A tryptophan, with its broad aromatic ring and hydrogen-bonding NH, is the landmark of this site on ubiquitin-like-specific protease ESD4 isoform X1 from Lolium perenne. The binder is a 92-residue minibinder with three helices and a short strand. Every structure and binding outcome described here is a computed prediction, and none comes from an experiment.

Target sequence, possibly a single domain of the protein: MAMQIFLPLNRGLHWYAAVIIPEERDIQILNSIPSMEPGDELQHTLEGIAAYLRMAEETLKEVSKSHKWPDYDVHLWNRTTIKNLPKQKDQSSCGLFVLLFIQYWTGKKLSKKNYTERCRHL

Starting binder sequence: LDYLYKQAKTFKKMTEAILKKIDDSPDGNSKESKDNKKLLKERLKDVEKFMKALKEAKKEVGDEDEALILMAKKMGEVFPGGTDFFGIRNAN

Computed backbone of the complex, before any changes:
Amino acid sequence: MAMQIFLPLNRGLHWYAAVIIPEERDIQILNSIPSMEPGDELQHTLEGIAAYLRMAEETLKEVSKSHKWPDYDVHLWNRTTIKNLPKQKDQSSCGLFVLLFIQYWTGKKLSKKNYTERCRHL
Amino acid sequence: LDYLYKQAKTFKKMTEAILKKIDDSPDGNSKESKDNKKLLKERLKDVEKFMKALKEAKKEVGDEDEALILMAKKMGEVFPGGTDFFGIRNAN
Repeated sequence: MAMQIFLPLNRGLHWYAAVIIPEERDIQILNSIPSMEPGDELQHTLEGIAAYLRMAEETLKEVSKSHKWPDYDVHLWNRTTIKNLPKQKDQSSCGLFVLLFIQYWTGKKLSKKNYTERCRHL
Repeated sequence: LDYLYKQAKTFKKMTEAILKKIDDSPDGNSKESKDNKKLLKERLKDVEKFMKALKEAKKEVGDEDEALILMAKKMGEVFPGGTDFFGIRNAN
């Protein structure tokens, strides 16, 4: 039941996902094209989220009863690139892959083994 | 898609609360506060577009996988340069 915050991110028209996991103090990277690694936009986004979280601290306590955040400096947290993911073979399906990752990611694996074939129906 | 919709709704609620706190604060008219408010209001517009697109995708098709496909197309149309729902990434 770990909290996961999914960030659909874009670098130069390539969509990928980052997952903020406060319980592990970790940022997971879910990317359907591994050679298109995140650039400075990920760091800038995480810095902005850190500032946002500090502004939102009191409100966050109200909506999340559990204080599972070790701190709000998410831009300093460890980043784990998830390797065991389906890879897209074209240059145009990254938005669909991001949504499928968000839909089926469990924190350790994707919960549906044949979603790659579903993506290819596009 | 339900999880992502719930996440977007939570973000919207939190952002509205932050805007209210800025409006109620003694330094709410500072340049920094006005800049923060402008950014947060832009992020609210983005998250509302995202939530609207999700609801439309689920209503237009009955199958969840088809809704994902439709939502992927809508993301490209609504956010051609991408988005950060959390008001966080400045243009670089």

At the start, binder helix 1 runs along the target helix bearing Tyr52, Met55 and Thr59. Binder helix 3 covers target Leu96, Leu99 and Gln103, and the loop after it reaches the landmark, target Trp15. All substitutions are in the binder, and each mutant is compared with the parent, the best design up to that point.

## Mutant 1: F79Y

F79Y is expected to bind about as strongly as the parent, which stays in place. Binder Phe79, in the loop after helix 3, rests against target Trp15. Tyrosine adds only a hydroxyl, yet it finds no lasting partner. The pose shifts, and binder Phe86 and Ile88 lose touch with target Leu7 and Gly48, respectively. These losses do not explain the level outcome.

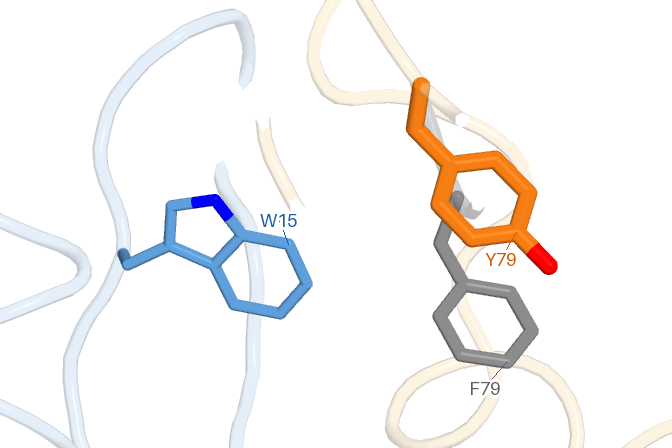
F79Y beside target Trp15, with the old side chain in gray, the new one in orange and the target in blue. The close-ups each come from a single predicted structure, whose polar contacts are dashed; only those that persist from model to model count as bonds in the text.

## Mutant 2: K21R+G76N+A91V

K21R+G76N+A91V is expected to be a stronger binder and becomes the parent. On helix 1, binder Lys21 forms a salt bridge with target Glu58; arginine lies along that residue and pairs its charge with target Glu62. On helix 3, binder Asn76 hydrogen bonds to target Trp15, where glycine has no steady contact.

Near the binder's C-terminus, Val91 gains a backbone hydrogen bond to target Ala2 and touches target Gln4, whereas alanine holds neither. Binder Phe85 leaves target Pro8. Each substitution adds a plausible interaction, so none can claim the gain alone.

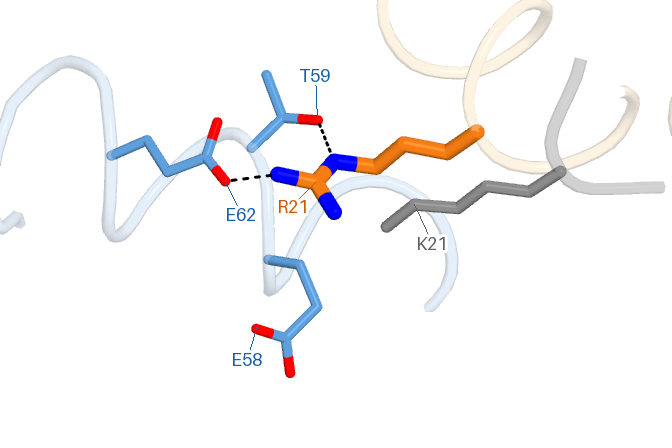
K21R with target Glu58, Thr59 and Glu62.

## Mutant 3: T15V+R21Y+R89I

T15V+R21Y+R89I is expected to be a much weaker binder, and the parent is kept. No reliable pose emerges, so only the parent's contacts can guide us. Valine lacks the hydroxyl with which binder Thr15, on helix 1, can bond to target Tyr52. Tyrosine cannot replace the salt bridge from binder Arg21 to target Glu62.

On the binder's strand, Arg89 pairs with target Gln4, lies against target Phe6 and bonds to the backbone of target Trp105. Isoleucine has neither its reach nor its polar tip. Any of these changes could contribute.

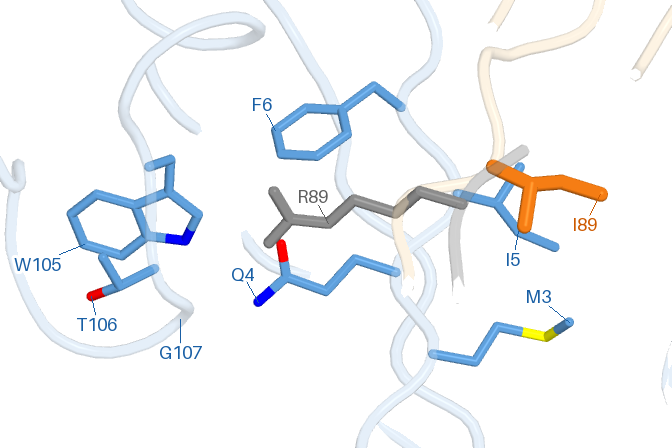
R89I near target Gln4, Phe6 and Trp105.

## Mutant 4: R89K

With R89K alone, the design is expected to be a weaker binder, so it is set aside. Lysine keeps the positive charge but holds none of arginine's contacts with target Gln4, Phe6 and Trp105. Charge alone therefore seems insufficient. Arginine's flat guanidinium group can donate hydrogen bonds in several directions, which probably suits this stretch of target backbone.

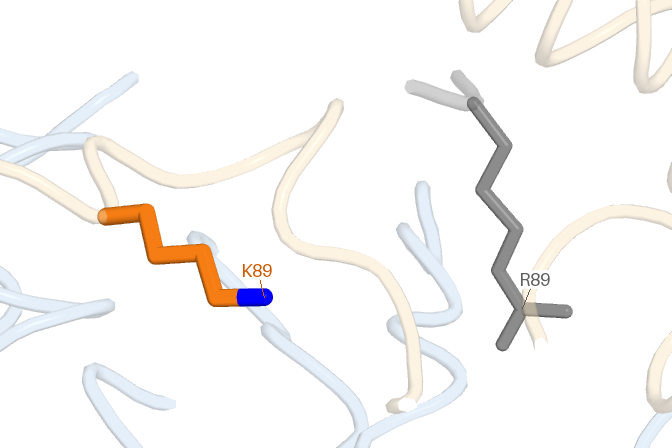
R89K, with the old binder laid onto the new pose and no target residue close enough to be drawn.

## Mutant 5: S33G

A weaker binder is expected from S33G, and the parent stands. Neither serine nor glycine at this position in binder helix 2 has a lasting contact with the target, so the interface offers no explanation. Glycine's flexibility may loosen the helix.

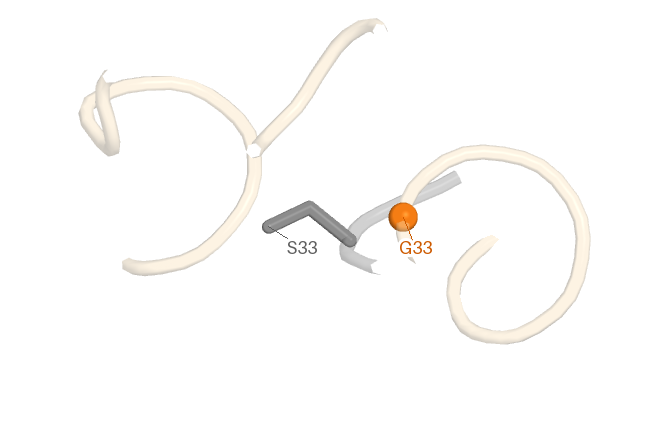
S33G, with no target residue close enough to be drawn.

## Mutant 6: M14E

M14E is expected to be a weaker binder and is not retained. In the parent, Met14 of binder helix 1 fits against target Tyr52 and Leu60. The mutant cannot be placed with confidence. A likely reason is that glutamate would have to shed water to sit on this hydrophobic surface, with no evident partner for its charge.

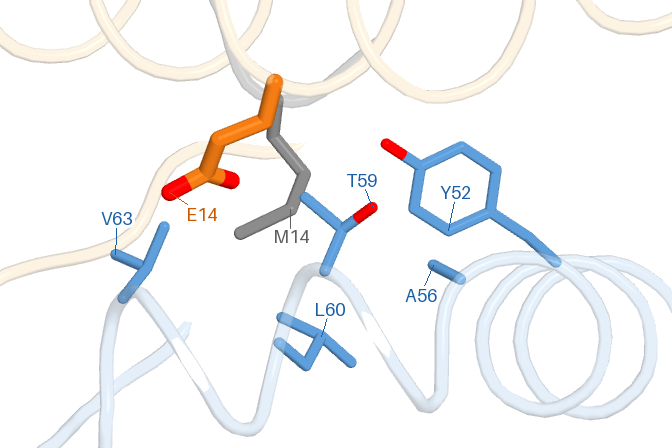
M14E among target Tyr52, Ala56, Thr59, Leu60 and Val63.

## Mutant 7: F86I+R89K

The pair F86I+R89K is expected to bind more weakly, leaving the parent unchanged. Binder Phe86, just before the strand, nestles among target Ile5, Leu7, Ile49 and Tyr52, while binder Arg89 engages target Gln4, Phe6 and Trp105. The mutant's pose is uncertain. Isoleucine may fill the hydrophobic patch less well than a ring, but R89K is unfavorable by itself, so F86I cannot be judged separately.

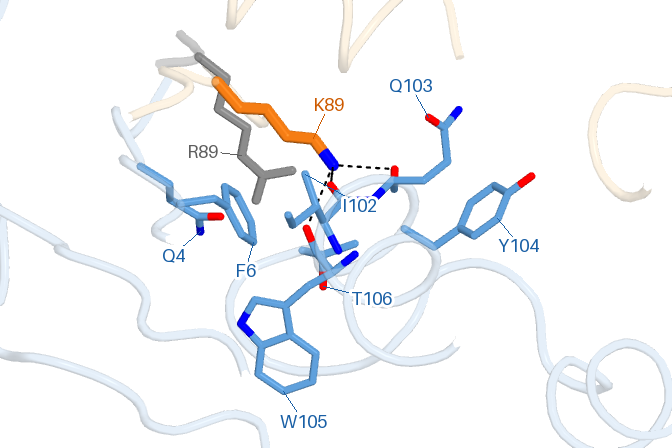
R89K near target Gln4, Phe6 and Trp105.

## Mutant 8: G87T

G87T is expected to be neither a stronger nor a weaker binder, and it is not carried forward. Gly87, on the binder's strand, makes a backbone hydrogen bond with target Phe6. Threonine preserves it and adds a contact with target Ile102. There is evidently room for a side chain here, although this small, partly polar one brings no clear benefit.

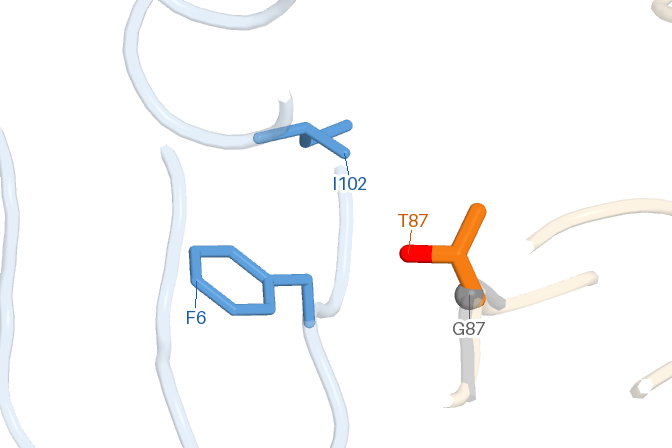
G87T with target Phe6 and Ile102.

## Mutant 9: L54A+A72G

L54A+A72G is expected to be a stronger binder, and it takes over as the parent. Position 54, on binder helix 2, has no steady target contact before or after. On helix 3, binder Ala72 sits against target Leu96, whereas glycine only grazes target Gly95, Leu96 and Leu99.

The gains appear elsewhere: binder Thr15 and Arg43 settle against target Tyr52, and Arg43 also bonds to the backbone of target Gly48. Trimming the side chains may let the helices seat differently, but the two effects cannot be separated.

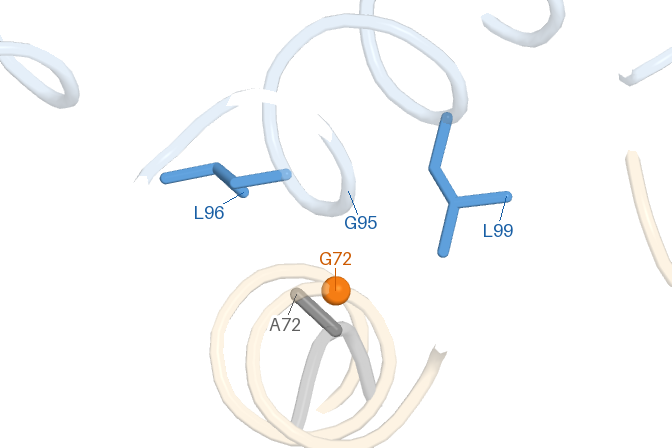
A72G facing target Gly95, Leu96 and Leu99.

## Mutant 10: L68V+G72I+F79L

For L68V+G72I+F79L, the expectation is a far weaker binder, and the parent remains. No dependable pose is found. In the parent, binder Leu68 on helix 3 spans target Leu99, Leu100 and Gln103, binder Gly72 lies close to the same target helix, and binder Phe79 meets target Trp15. Valine shortens the first side chain, isoleucine may crowd the second position, and leucine removes the ring from the third. The share of each is unknown.

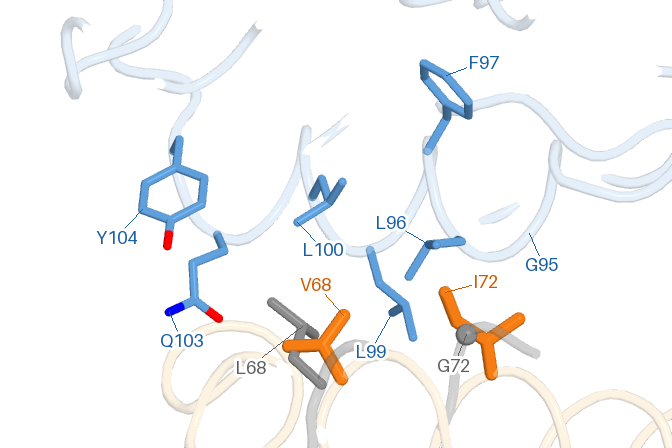
L68V and G72I near target Gly95, Leu96, Leu99, Leu100 and Gln103.

## Mutant 11: I88S

I88S is expected to be a much weaker binder and is dropped. Ile88, on the binder's strand, touches target Met3; serine touches target Thr45 instead. Binder helix 1 also changes partners, with Tyr3 and Leu4 leaving target Gln103 and Leu99 for target Gln4, Phe6 and Pro8. Isoleucine is hydrophobic and favors strands, so it may help position this whole part of the interface.

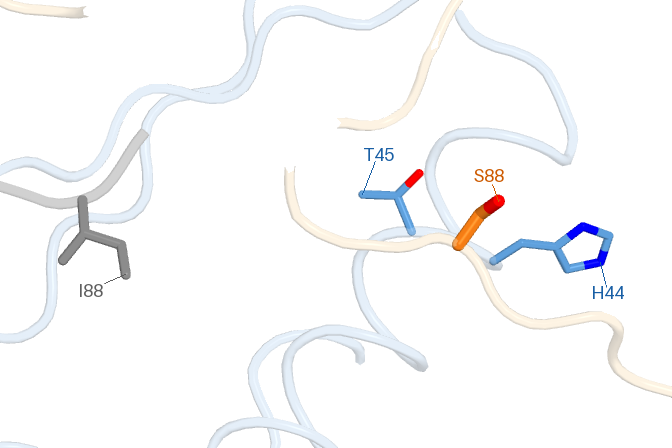
I88S near target His44 and Thr45, with the old binder laid onto the new pose.

## Mutant 12: N90H

Essentially unchanged binding is expected for N90H, so the parent keeps its place. Binder Asn90, just past the strand, touches target Met1, and histidine reaches target Met3 as well. The target's terminal loop may be too flexible to reward that extra contact.

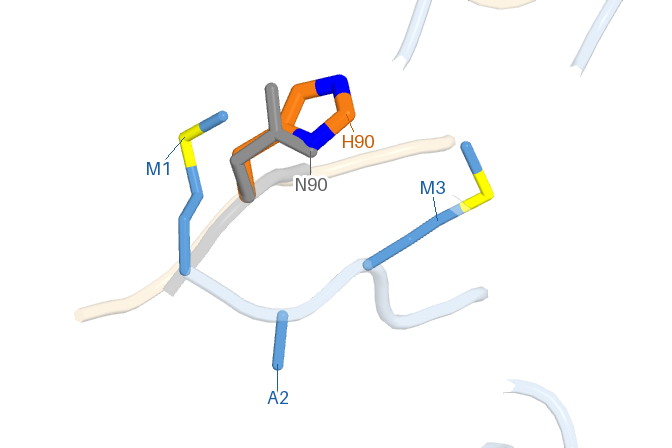
N90H with target Met1, Ala2 and Met3.

## Mutant 13: L40Y

L40Y is expected to be a far weaker binder and goes no further. On helix 2, binder Leu40 contacts target Tyr52 and Met55, but tyrosine keeps only Tyr52. Along binder helix 1, Thr15 loses its packing against target Tyr52, and Arg21 its packing against target Glu58, while Arg21 and Ile22 pick up target Met55. The larger, more rigid side chain seems to disturb the fit of the neighboring helix.

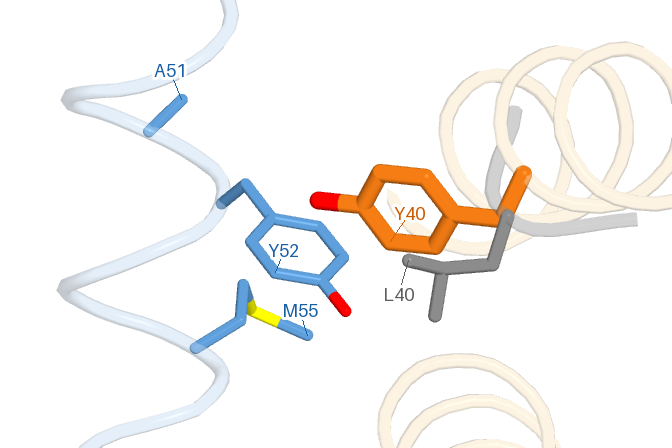
L40Y beside target Ala51, Tyr52 and Met55.

## Mutant 14: Q7M+F50A

A much weaker binder is expected from Q7M+F50A, and the parent is retained. On helix 1, binder Gln7 only brushes target Phe6 and Ile102, and methionine meets both more fully. On helix 2, alanine gives up binder Phe50's faint contact with target Leu99. Binder Leu4 also loses target Gln103, and binder Thr15 its packing against target Tyr52. Removing a large ring might unsettle the binder's core, though neither substitution is tested alone.

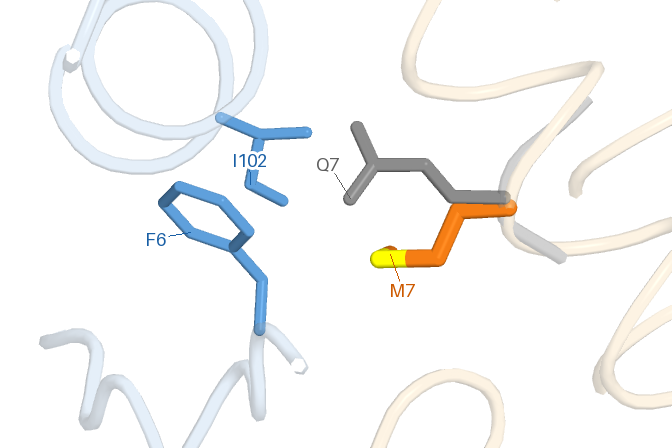
Q7M with target Phe6 and Ile102.

## Mutant 15: R21V+F79L

R21V+F79L is expected to bind far more weakly and does not replace the parent. Binder Arg21 now forms salt bridges with target Glu58 and Glu62 and a hydrogen bond with target Thr59. Valine merely touches Thr59. Binder Leu79 keeps phenylalanine's contact with target Trp15 and adds target Pro8, but the pose shifts and the start of binder helix 1 slips off target Leu99 and Gln103. The lost charge pairing is a plausible cause, although F79L may contribute.

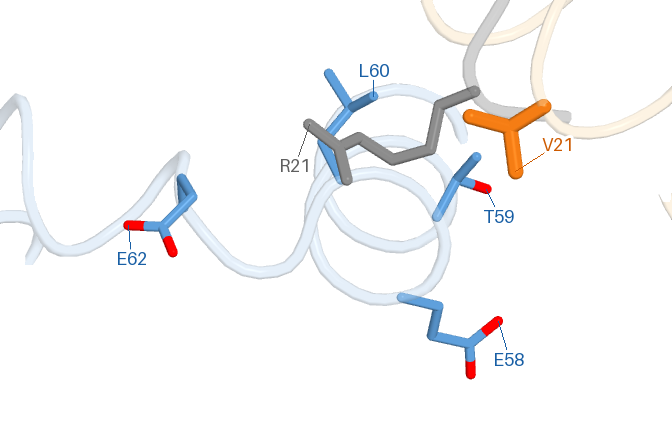
R21V facing target Glu58, Thr59, Leu60 and Glu62.

## Mutant 16: G87F

G87F is expected to be a much stronger binder, making it the new parent. Like glycine, binder Phe87 bonds to the backbone of target Phe6, but its ring also lies against target Phe6, Pro8 and Ile102. Binder Thr83 gains a hydrogen bond to the backbone of target Pro8.

Some contacts go, including the hydrogen bonds from binder Leu4 to target Gln103 and from binder Asp65 to target Tyr104. Since threonine here is neutral, the gain probably comes from covering this hydrophobic patch with a sufficiently large side chain.

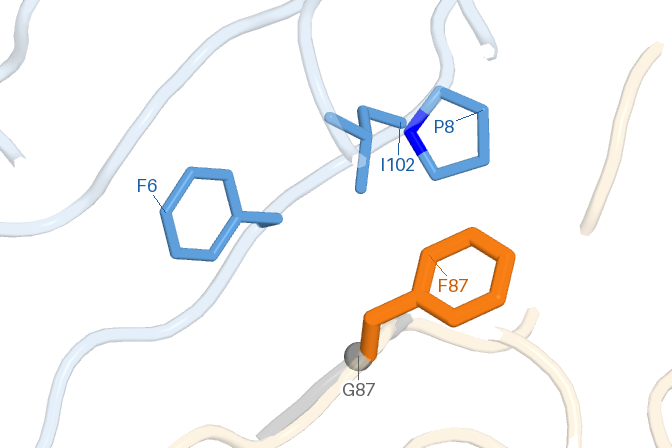
G87F with target Phe6, Pro8 and Ile102.

## Mutant 17: F79I

With F79I, a weaker binder is expected, and the parent stays. Binder Ile79 retains the contact with target Trp15 and adds target Pro8. Binder helix 1 gains hydrogen bonds to target Ile102 and Gln103, but packing is lost elsewhere, including that of binder Met71 against target Leu99. Tyrosine is tolerated here and both leucine-bearing mutants fare poorly, which hints at a preference for an aromatic residue. The contacts alone do not show why.

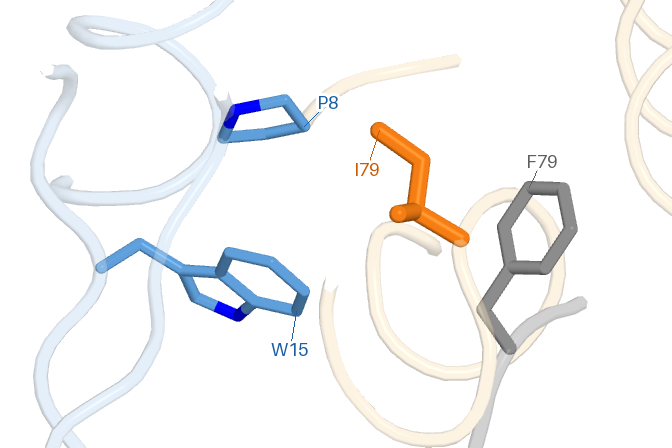
F79I near target Pro8 and Trp15, with the old binder laid onto the new pose.

## Mutant 18: A17L

A17L is expected to be a stronger binder and is adopted as the parent. On helix 1, binder Ala17 hardly reaches target Thr59, while leucine sits against it, probably filling a gap while still favoring a helix. Farther away, binder Asn90 and Val91 gain hydrogen bonds to target Ala2 and Ser64, respectively, and binder Ile88 leaves target Met3.

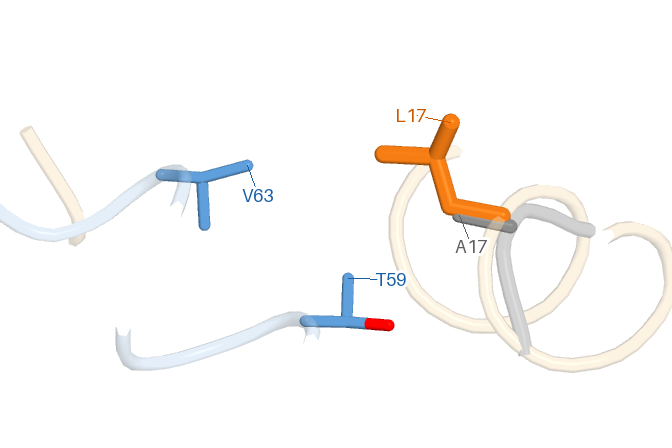
A17L with target Thr59 and Val63.

## Mutant 19: T15E+P80D+N90I

T15E+P80D+N90I is expected to be a far weaker binder, so the parent is kept. Binder Glu15 still hydrogen bonds to target Tyr52 and also leans against it, but binder Phe11 and Arg43 lose that ring. In the loop after helix 3, aspartate drops binder Pro80's light contact with target Leu13. Binder Ile90 loses asparagine's hold on target Met1 and its bond to the backbone of target Ala2, only skimming the nearby surface. Both the disruption around target Tyr52 and the loop changes could matter.

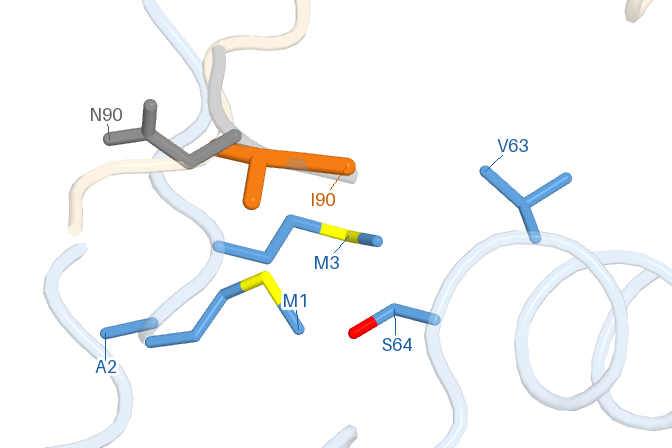
N90I near target Met1, Ala2, Met3, Val63 and Ser64.

## What the target favors

The best design is mutant 18, which carries A17L+K21R+L54A+A72G+G76N+G87F+A91V. It has a confidently modelled interface and is expected to be a much stronger binder than the starting design.

Final binder sequence: LDYLYKQAKTFKKMTELILKRIDDSPDGNSKESKDNKKLLKERLKDVEKFMKAAKEAKKEVGDEDEALILMGKKMNEVFPGGTDFFFIRNVN

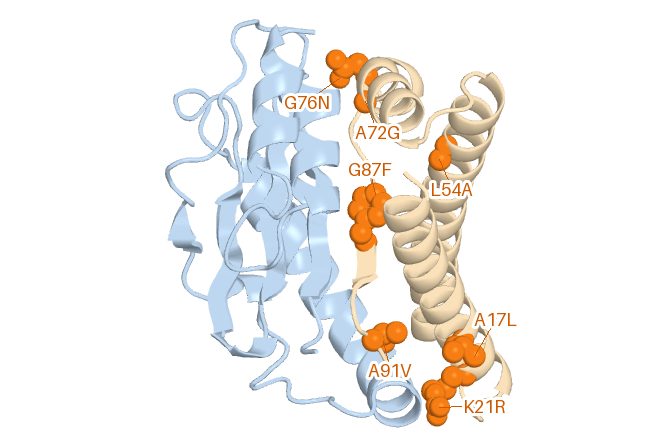
The whole final complex, with the target in pale blue, the binder in pale orange and the side chains that differ from the start as orange spheres.

The predictions favor hydrophobic cover around target Tyr52, Met55 and Thr59, supplied by binder Phe11, Met14, Leu17, Ile18 and Leu40. Beside these, binder Thr15 hydrogen bonds to target Tyr52, and binder Arg21 meets the acidic target residues Glu58 and Glu62.

Along the target's Gln4 to Phe6 strand, they favor backbone pairing backed by suitable binder side chains: a large hydrophobic ring at 87, isoleucine rather than serine at 88, and arginine rather than lysine at 89. Binder Phe86 covers target Ile5, Leu7 and Ile49.

Binder Leu68, Ile69, Met71 and Met75 cover the surface around target Leu96 and Leu99. Around target Trp15, the favored design has an aromatic residue at binder position 79 and a hydrogen-bonding one at 76. The case for Asn76, Arg21 and a small residue at 72 rests only on combined substitutions.

The predictions argue against a negative charge at binder position 14, tyrosine at 40, isoleucine at 79 and glycine at 33. An added contact is not enough in itself, because the rest of the interface has to stay seated around it.